# Editing an antibody against a Paenibacillus DUF3221 protein

The target, a DUF3221 domain-containing protein: MKQSGTGERVLKKIIAAWLFMCMLTACTGPTSGGGDITILDKQLIGSTYWIVAEKTHSKEEGPVKIKVDNENTWNLLEVGRTYLSTYSYKSLDKGAKLLSVRHINEGQSATK

The starting antibody Fv: VH: EVQLVESGGVLVKPGGSLKLSCAASGFTFSKYNMSWVRQTPEKRLEWVATIYSVRNRTYYTDDVKGRFTVSRDNARNNLFLQMSHLRSEDTGIYYCSRISSSNSLDFWGRGTTLTVSS VL: DIQMTQSPTSLSVSVGETVTITCRISENVDKNLAWYQQKEGKSPQLLVYAASNLEDGVPSRFSGSGSGTQYSLKINSLQSEDFGNYYCQHGDIGRFTFGGGTKVEIK

The two are predicted to dock like this:
Amino acid sequence: MKQSGTGERVLKKIIAAWLFMCMLTACTGPTSGGGDITILDKQLIGSTYWIVAEKTHSKEEGPVKIKVDNENTWNLLEVGRTYLSTYSYKSLDKGAKLLSVRHINEGQSATK
Amino acid sequence: EVQLVESGGVLVKPGGSLKLSCAASGFTFSKYNMSWVRQTPEKRLEWVATIYSVRNRTYYTDDVKGRFTVSRDNARNNLFLQMSHLRSEDTGIYYCSRISSSNSLDFWGRGTTLTVSS
Amino acid sequence: DIQMTQSPTSLSVSVGETVTITCRISENVDKNLAWYQQKEGKSPQLLVYAASNLEDGVPSRFSGSGSGTQYSLKINSLQSEDFGNYYCQHGDIGRFTFGGGTKVEIK
Repeated sequence: MKQSGTGERVLKKIIAAWLFMCMLTACTGPTSGGGDITILDKQLIGSTYWIVAEKTHSKEEGPVKIKVDNENTWNLLEVGRTYLSTYSYKSLDKGAKLLSVRHINEGQSATK
Repeated sequence: EVQLVESGGVLVKPGGSLKLSCAASGFTFSKYNMSWVRQTPEKRLEWVATIYSVRNRTYYTDDVKGRFTVSRDNARNNLFLQMSHLRSEDTGIYYCSRISSSNSLDFWGRGTTLTVSS
Repeated sequence: DIQMTQSPTSLSVSVGETVTITCRISENVDKNLAWYQQKEGKSPQLLVYAASNLEDGVPSRFSGSGSGTQYSLKINSLQSEDFGNYYCQHGDIGRFTFGGGTKVEIK
């Protein structure tokens, strides 16, 4: 019977590997940002699309640089226009990544 | 064709004030971010100030904060640099430049020379 | 502050030689780097943007390369009109930093 003795040792190794993997991943998690942002500038550096934006409600927050992975999304974003967006970052001085963006002209209503 | 023409550079004593102007033509000025860059007598290029087209957001190098003000008049296609409390270290050729979407300065004016000397 | 170190500070070369100028930056700028040429008595002119893109009207003997913290400008078969000063530049949100410059002069 290979049951409890062998299975327990294999389970302990699996649990140890899982705990090790969790420790390796537990020290990192991107921070989310967002809200109403106004596009100050659009940049294409090499093959990377960027926007420079500032939060509408910020009094002391500086602008942020946000990577836009989708070229069509970047092409449609307009300088000077305000959008409702979310983005993620590990360090804002290294730039953020755009997660979502939508118009706010229709305001707060989602029913059209 | 894009043209940028700076003016207003003269000899000024330390502590003095001066306003530089840059006349822009050949492009839609109100859609472009603009910058002032100076060149020292030693030929070093030093960024001075930037003004964005959106909300007239401004940036300054640390050496000039509180002494210099960048502004723009989009109706007349003019960029300005108001300078006060001038120092000998402010001596140089001041260039008006246009900022591209690649974070480069794709057009430069001919420059105007400021000399700050006793 | 970003530190940008250009090398060499100066060089003397003959027409037809190949020149390489290097710009080292204190942090990764991810190809956000430009090169400028300034001929004697003239304003600076953009040569290369985004590390490797040649500005319109710039001769193909100029090329830019590099990544991360180190970038280069190469002039193949230097012509007499190529003498002057060369500068690298990095930009971030509204702020710019220039290298110290490289003087290229006739031998």

The site is mostly strands, mixing nonpolar target residues (L40, I45, V52, V79) with charged ones (D41, E54, K65). Antibody residues are marked HC (heavy chain) or LC (light chain), numbered sequentially along each. All structures and outcomes here are computed rather than measured, so every verdict is a prediction.

## HC S to R at position 53

HC S53, in CDR-H2, has no steady target contact. How does arginine compare?

Prediction: It probably outperforms the starting design and is carried forward.

HC R53 rests against target V79, its long stem likely supplying nonpolar contact beyond serine's reach.

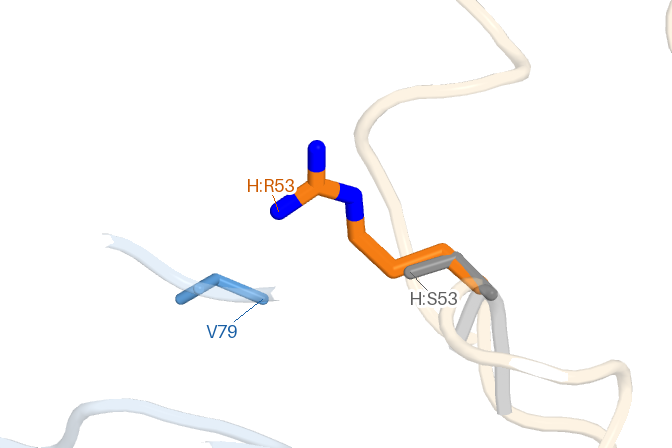
HC S to R at position 53 beside target V79, with the old side chain gray, the new one orange and the target blue. Here and below, any dashes link polar atoms that lie close in one sampled model; the discussion ignores those that don't recur across predictions.

## HC Y to R at position 52, S to E at position 102

HC Y52 leans on target L40, while HC S102, in CDR-H3, grazes L44 and I45. Do these edits compromise binding?

Prediction: Yes, severely.

HC R52 keeps L40, and both it and HC R53 form salt bridges with target D41. HC E102 remains peripheral, and HC V54 loses target V79. Charge pairing may be a poor substitute for the ring, though either edit could be responsible.

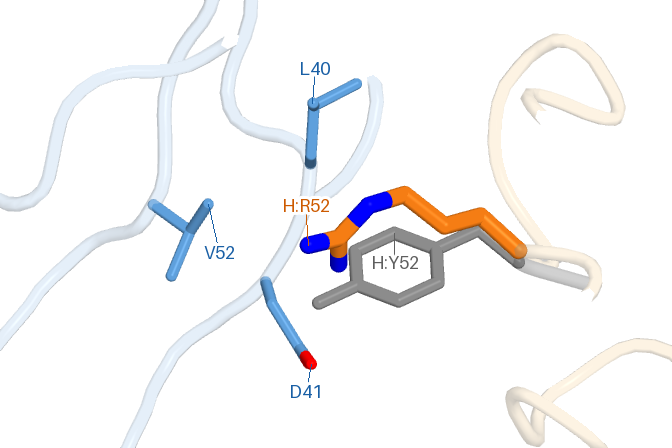
HC Y to R at position 52, with target L40, D41 and V52.

## HC Y to I at position 52

Imagine isoleucine replacing the HC Y52 ring that covers target L40. How would affinity compare?

Prediction: Much lower than the best design so far.

HC I52 hardly reaches L40, suggesting that a short, branched side chain cannot fill the ring's space.

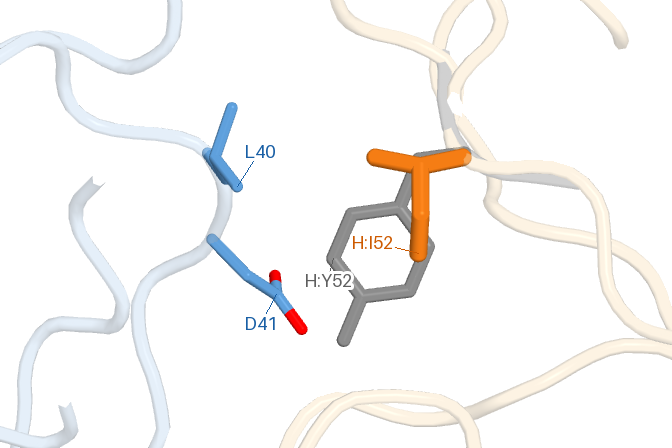
HC Y to I at position 52, with target L40 and D41.

## HC R to S at position 55, HC Y to M at position 59, LC N to L at position 32

HC R55 hydrogen-bonds to target T38 and pairs with E54. HC Y59 touches target P63, and LC N32 touches I45. Is this variant an improvement?

Prediction: No, a regression.

HC M59 and LC L32 keep their partners, but HC S55 only hydrogen-bonds to E54. The backbone bond between HC S101 and target L44 also disappears. These losses may matter, but no single edit can be blamed.

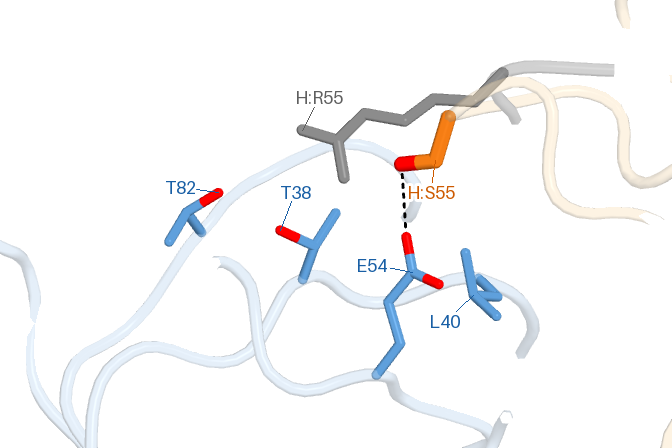
HC R to S at position 55, with target T38, L40, E54 and T82.

## LC I to M at position 93

LC I93, in CDR-L3, nestles against target V52, P63 and V64. Would you expect methionine to loosen the hold?

Prediction: Yes, it loosens.

LC M93 keeps those neighbors and adds target K65, so the contacts don't explain the decline.

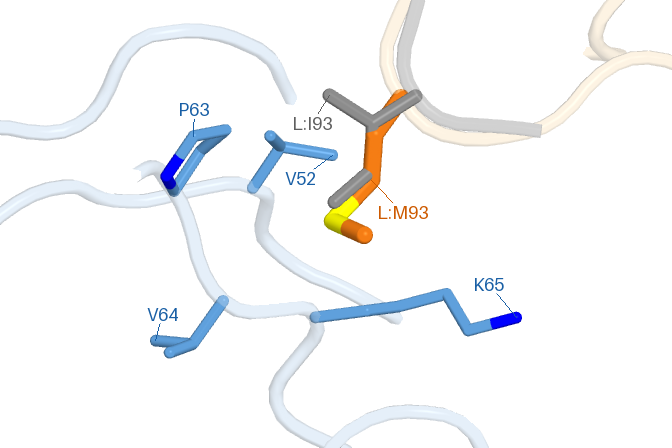
LC I to M at position 93, with target V52, P63, V64 and K65.

## LC A to R at position 50

LC A50, in CDR-L2, sits against target I45. Does arginine improve binding, or is it a liability?

Prediction: It's a major liability.

LC R50 touches target L44 and I45, while LC I93 loses target V64. A bulky charge probably suits this nonpolar spot poorly.

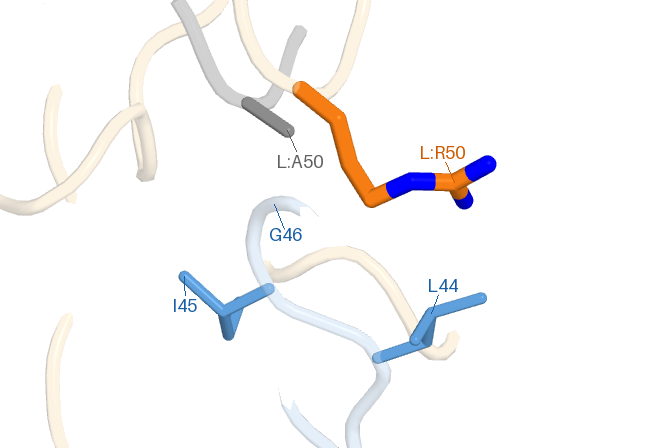
LC A to R at position 50, with target L44, I45 and G46.

## HC Y to L at position 52

Leucine now replaces HC Y52 against target L40. How does it compare with the best design so far?

Prediction: It probably underperforms.

HC L52 holds on to L40, which may explain why it costs less than isoleucine. Tyrosine's particular shape seems to matter beyond being hydrophobic.

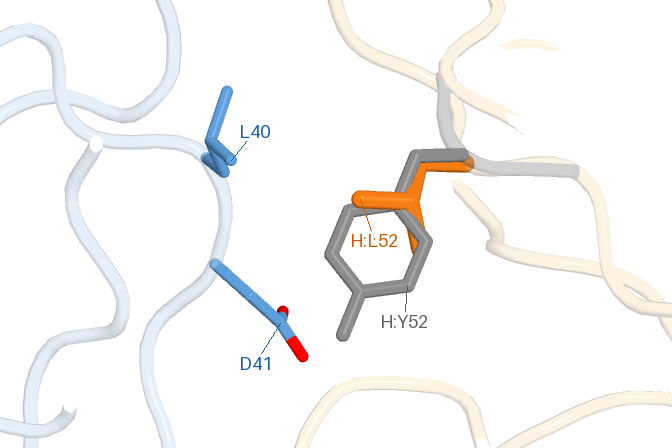
HC Y to L at position 52, with target L40 and D41.

## HC N to H at position 33, HC S to I at position 101, LC I to V at position 93

HC N33 brushes target L40 and D41, HC S101 bonds backbone to backbone with L44, and LC I93 meets V52, P63 and V64. Is binding compromised?

Prediction: Yes, it weakens.

HC H33 hydrogen-bonds to D41 and the L40 backbone. HC I101 keeps the L44 bond and reaches target Q43 and W74. LC V93 loses V64, a possible cost, though the edits' effects can't be separated.

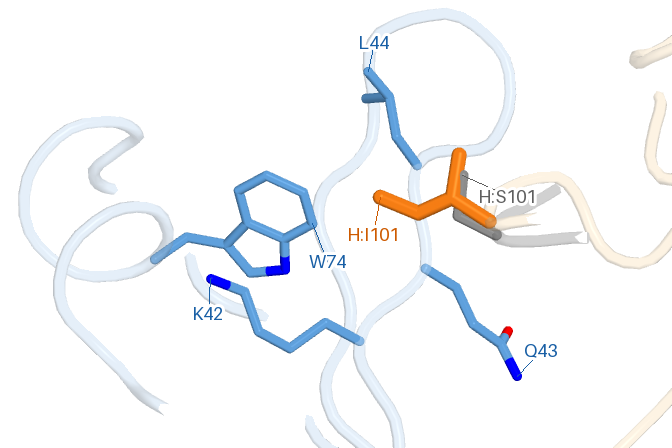
HC S to I at position 101, with target K42, Q43, L44 and W74.

## HC Y to W at position 52, S to Y at position 101, S to P at position 102

HC Y52 covers target L40, HC S101 bonds to the L44 backbone, and HC S102 skims L44 and I45. How would affinity compare after these edits?

Prediction: Far lower than the best design so far.

HC W52 spreads across target L40, D41 and V52, and HC P102 meets Q43, but HC Y101 has no stable contact. The combination may distort CDR-H3, costing the backbone bond.

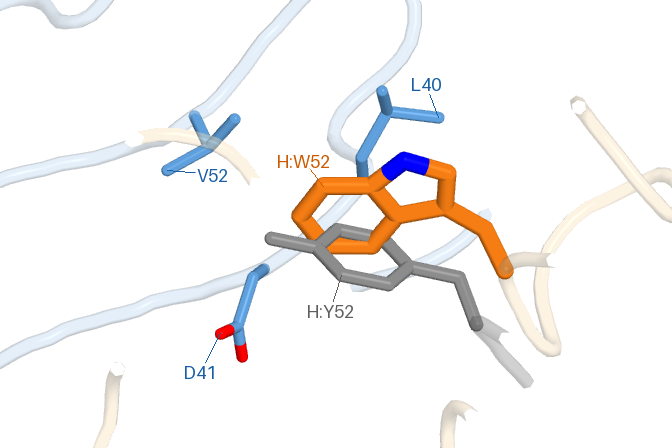
HC Y to W at position 52, with target L40, D41 and V52.

## HC N to Y at position 103

HC N103, in CDR-H3, lies against target Q43. Does tyrosine represent an improvement?

Prediction: No, a large regression.

HC Y103 still touches Q43, but LC A50 loses target I45. The ring may crowd this part of the interface.

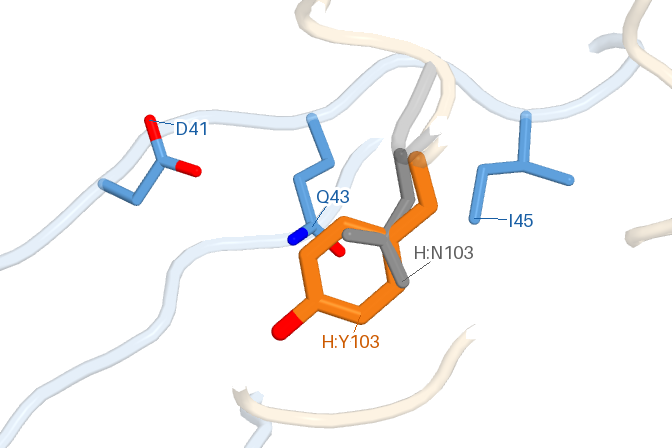
HC N to Y at position 103, with target D41, Q43 and I45.

## HC Y to R at position 59

HC Y59 rests on target P63. Would arginine loosen the hold?

Prediction: No, the hold is about the same, and tyrosine stays.

HC R59 also lies on P63, so this contact apparently doesn't require a ring.

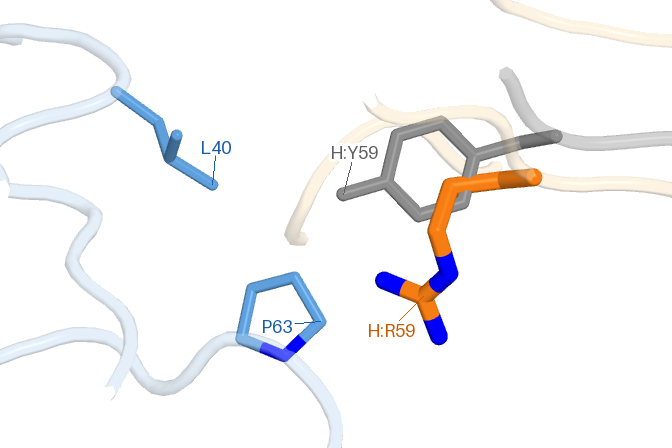
HC Y to R at position 59, with target L40 and P63.

## HC V to L at position 54, R to N at position 55

HC V54 fits against target L40, V79 and G80, while HC R55 engages T38 and E54. Is this pair of edits a help or a liability?

Prediction: It's a liability.

HC L54 retains only V79, and HC N55 drops T38 and trades the E54 salt bridge for a hydrogen bond. Either loss could account for the result.

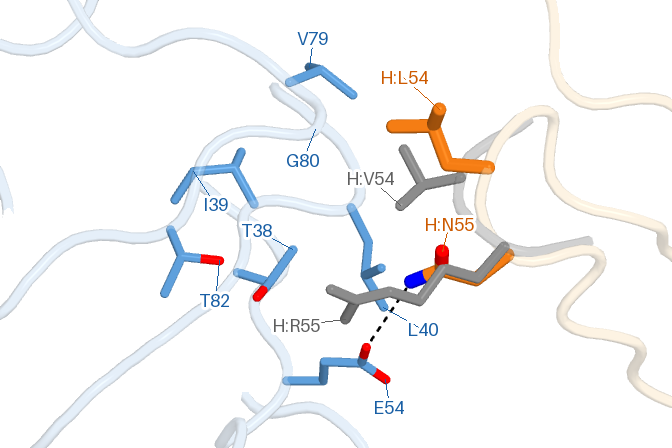
HC V to L at position 54 and R to N at position 55, with target T38, L40, E54, V79 and G80.

## HC S to N at position 101, LC I to R at position 93

HC S101 bonds to target L44 through its backbone, and LC I93 contacts V52, P63 and V64. How does this candidate compare?

Prediction: It probably outperforms the best design so far, and both edits are kept.

HC N101 preserves the backbone bond. LC R93 keeps isoleucine's neighbors, adds target K65, hydrogen-bonds to the P63 and D93 backbones, and forms a salt bridge with target D93. Its polar tip may supply what methionine lacked, though neither edit is tested alone.

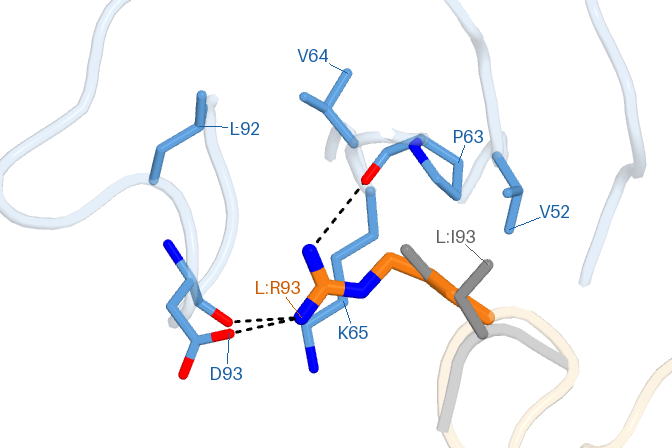
LC I to R at position 93, with target V52, P63, V64, K65 and D93.

## LC N to I at position 32

LC N32, in CDR-L1, touches target I45. Does isoleucine compromise binding?

Prediction: Yes, severely.

LC I32 still meets I45, so the contacts offer no clear explanation. With target K65 nearby, this position may prefer a polar group.

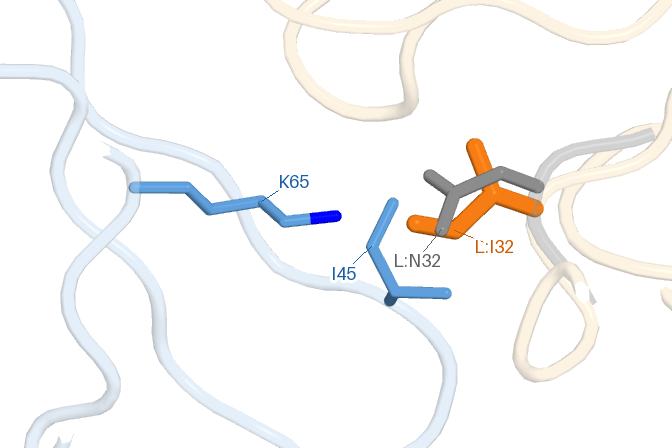
LC N to I at position 32, with target I45 and K65.

## LC K to D at position 31, N to D at position 32, F to Y at position 96

LC K31 grazes target I45, LC N32 sits against it, and LC F96 makes no lasting target contact. How would affinity compare after these edits?

Prediction: Higher than the best design so far, and all three are kept.

LC D32 retains I45 and takes over the salt bridge to target K65 from LC D92. LC D31 stays marginal, and LC Y96 has no steady contact. Added negative charge near K65 plausibly helps, but the credit can't be divided.

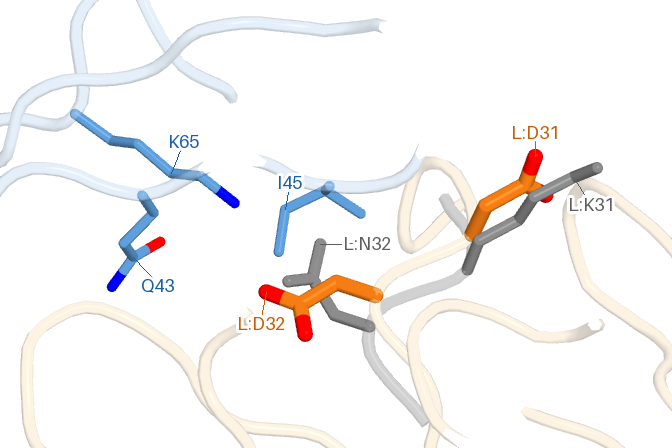
LC K to D at position 31 and N to D at position 32, with target Q43, I45 and K65.

## What this target wants

The best design overall carries HC R53 and N101 with LC D31, D32, R93 and Y96. It is predicted to bind far better than the start, with a confidently modelled interface.

Its sequence: VH: EVQLVESGGVLVKPGGSLKLSCAASGFTFSKYNMSWVRQTPEKRLEWVATIYRVRNRTYYTDDVKGRFTVSRDNARNNLFLQMSHLRSEDTGIYYCSRISNSNSLDFWGRGTTLTVSS VL: DIQMTQSPTSLSVSVGETVTITCRISENVDDDLAWYQQKEGKSPQLLVYAASNLEDGVPSRFSGSGSGTQYSLKINSLQSEDFGNYYCQHGDRGRYTFGGGTKVEIK

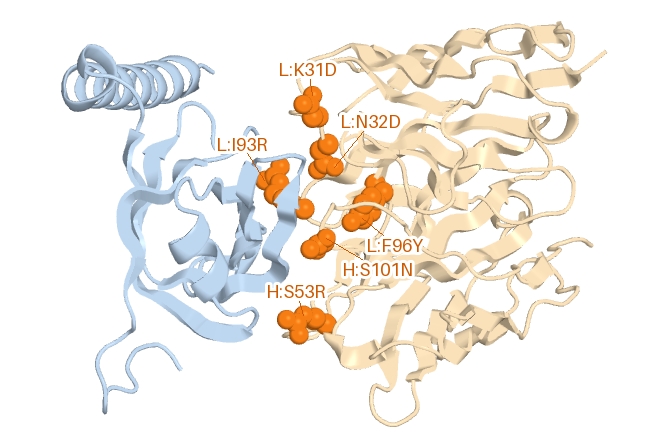
The final complex, target pale blue and binder pale orange, with side chains that differ from the start as orange spheres.

On the heavy chain, the predictions favor tyrosine at HC 52 over target L40, with arginine at HC 53 and valine at HC 54 around V79. HC R57 pairs with target E54 throughout the move from first design to final. In CDR-H3, they favor keeping the backbone bond from HC 101 to target L44, and a compact asparagine at HC 103 beside Q43. HC 59 accepts tyrosine or arginine against target P63.

On the light chain, they favor a small alanine at LC 50 against target I45. From combined edits, they also point to aspartate at LC 32 near target K65, and arginine at LC 93 reaching across V52, P63 and V64 to D93.

They argue against replacing HC Y52, adding bulk at LC 50 or HC 103, making LC 32 hydrophobic and, less certainly, shortening HC R55. Extra contacts alone do not ensure better predicted binding.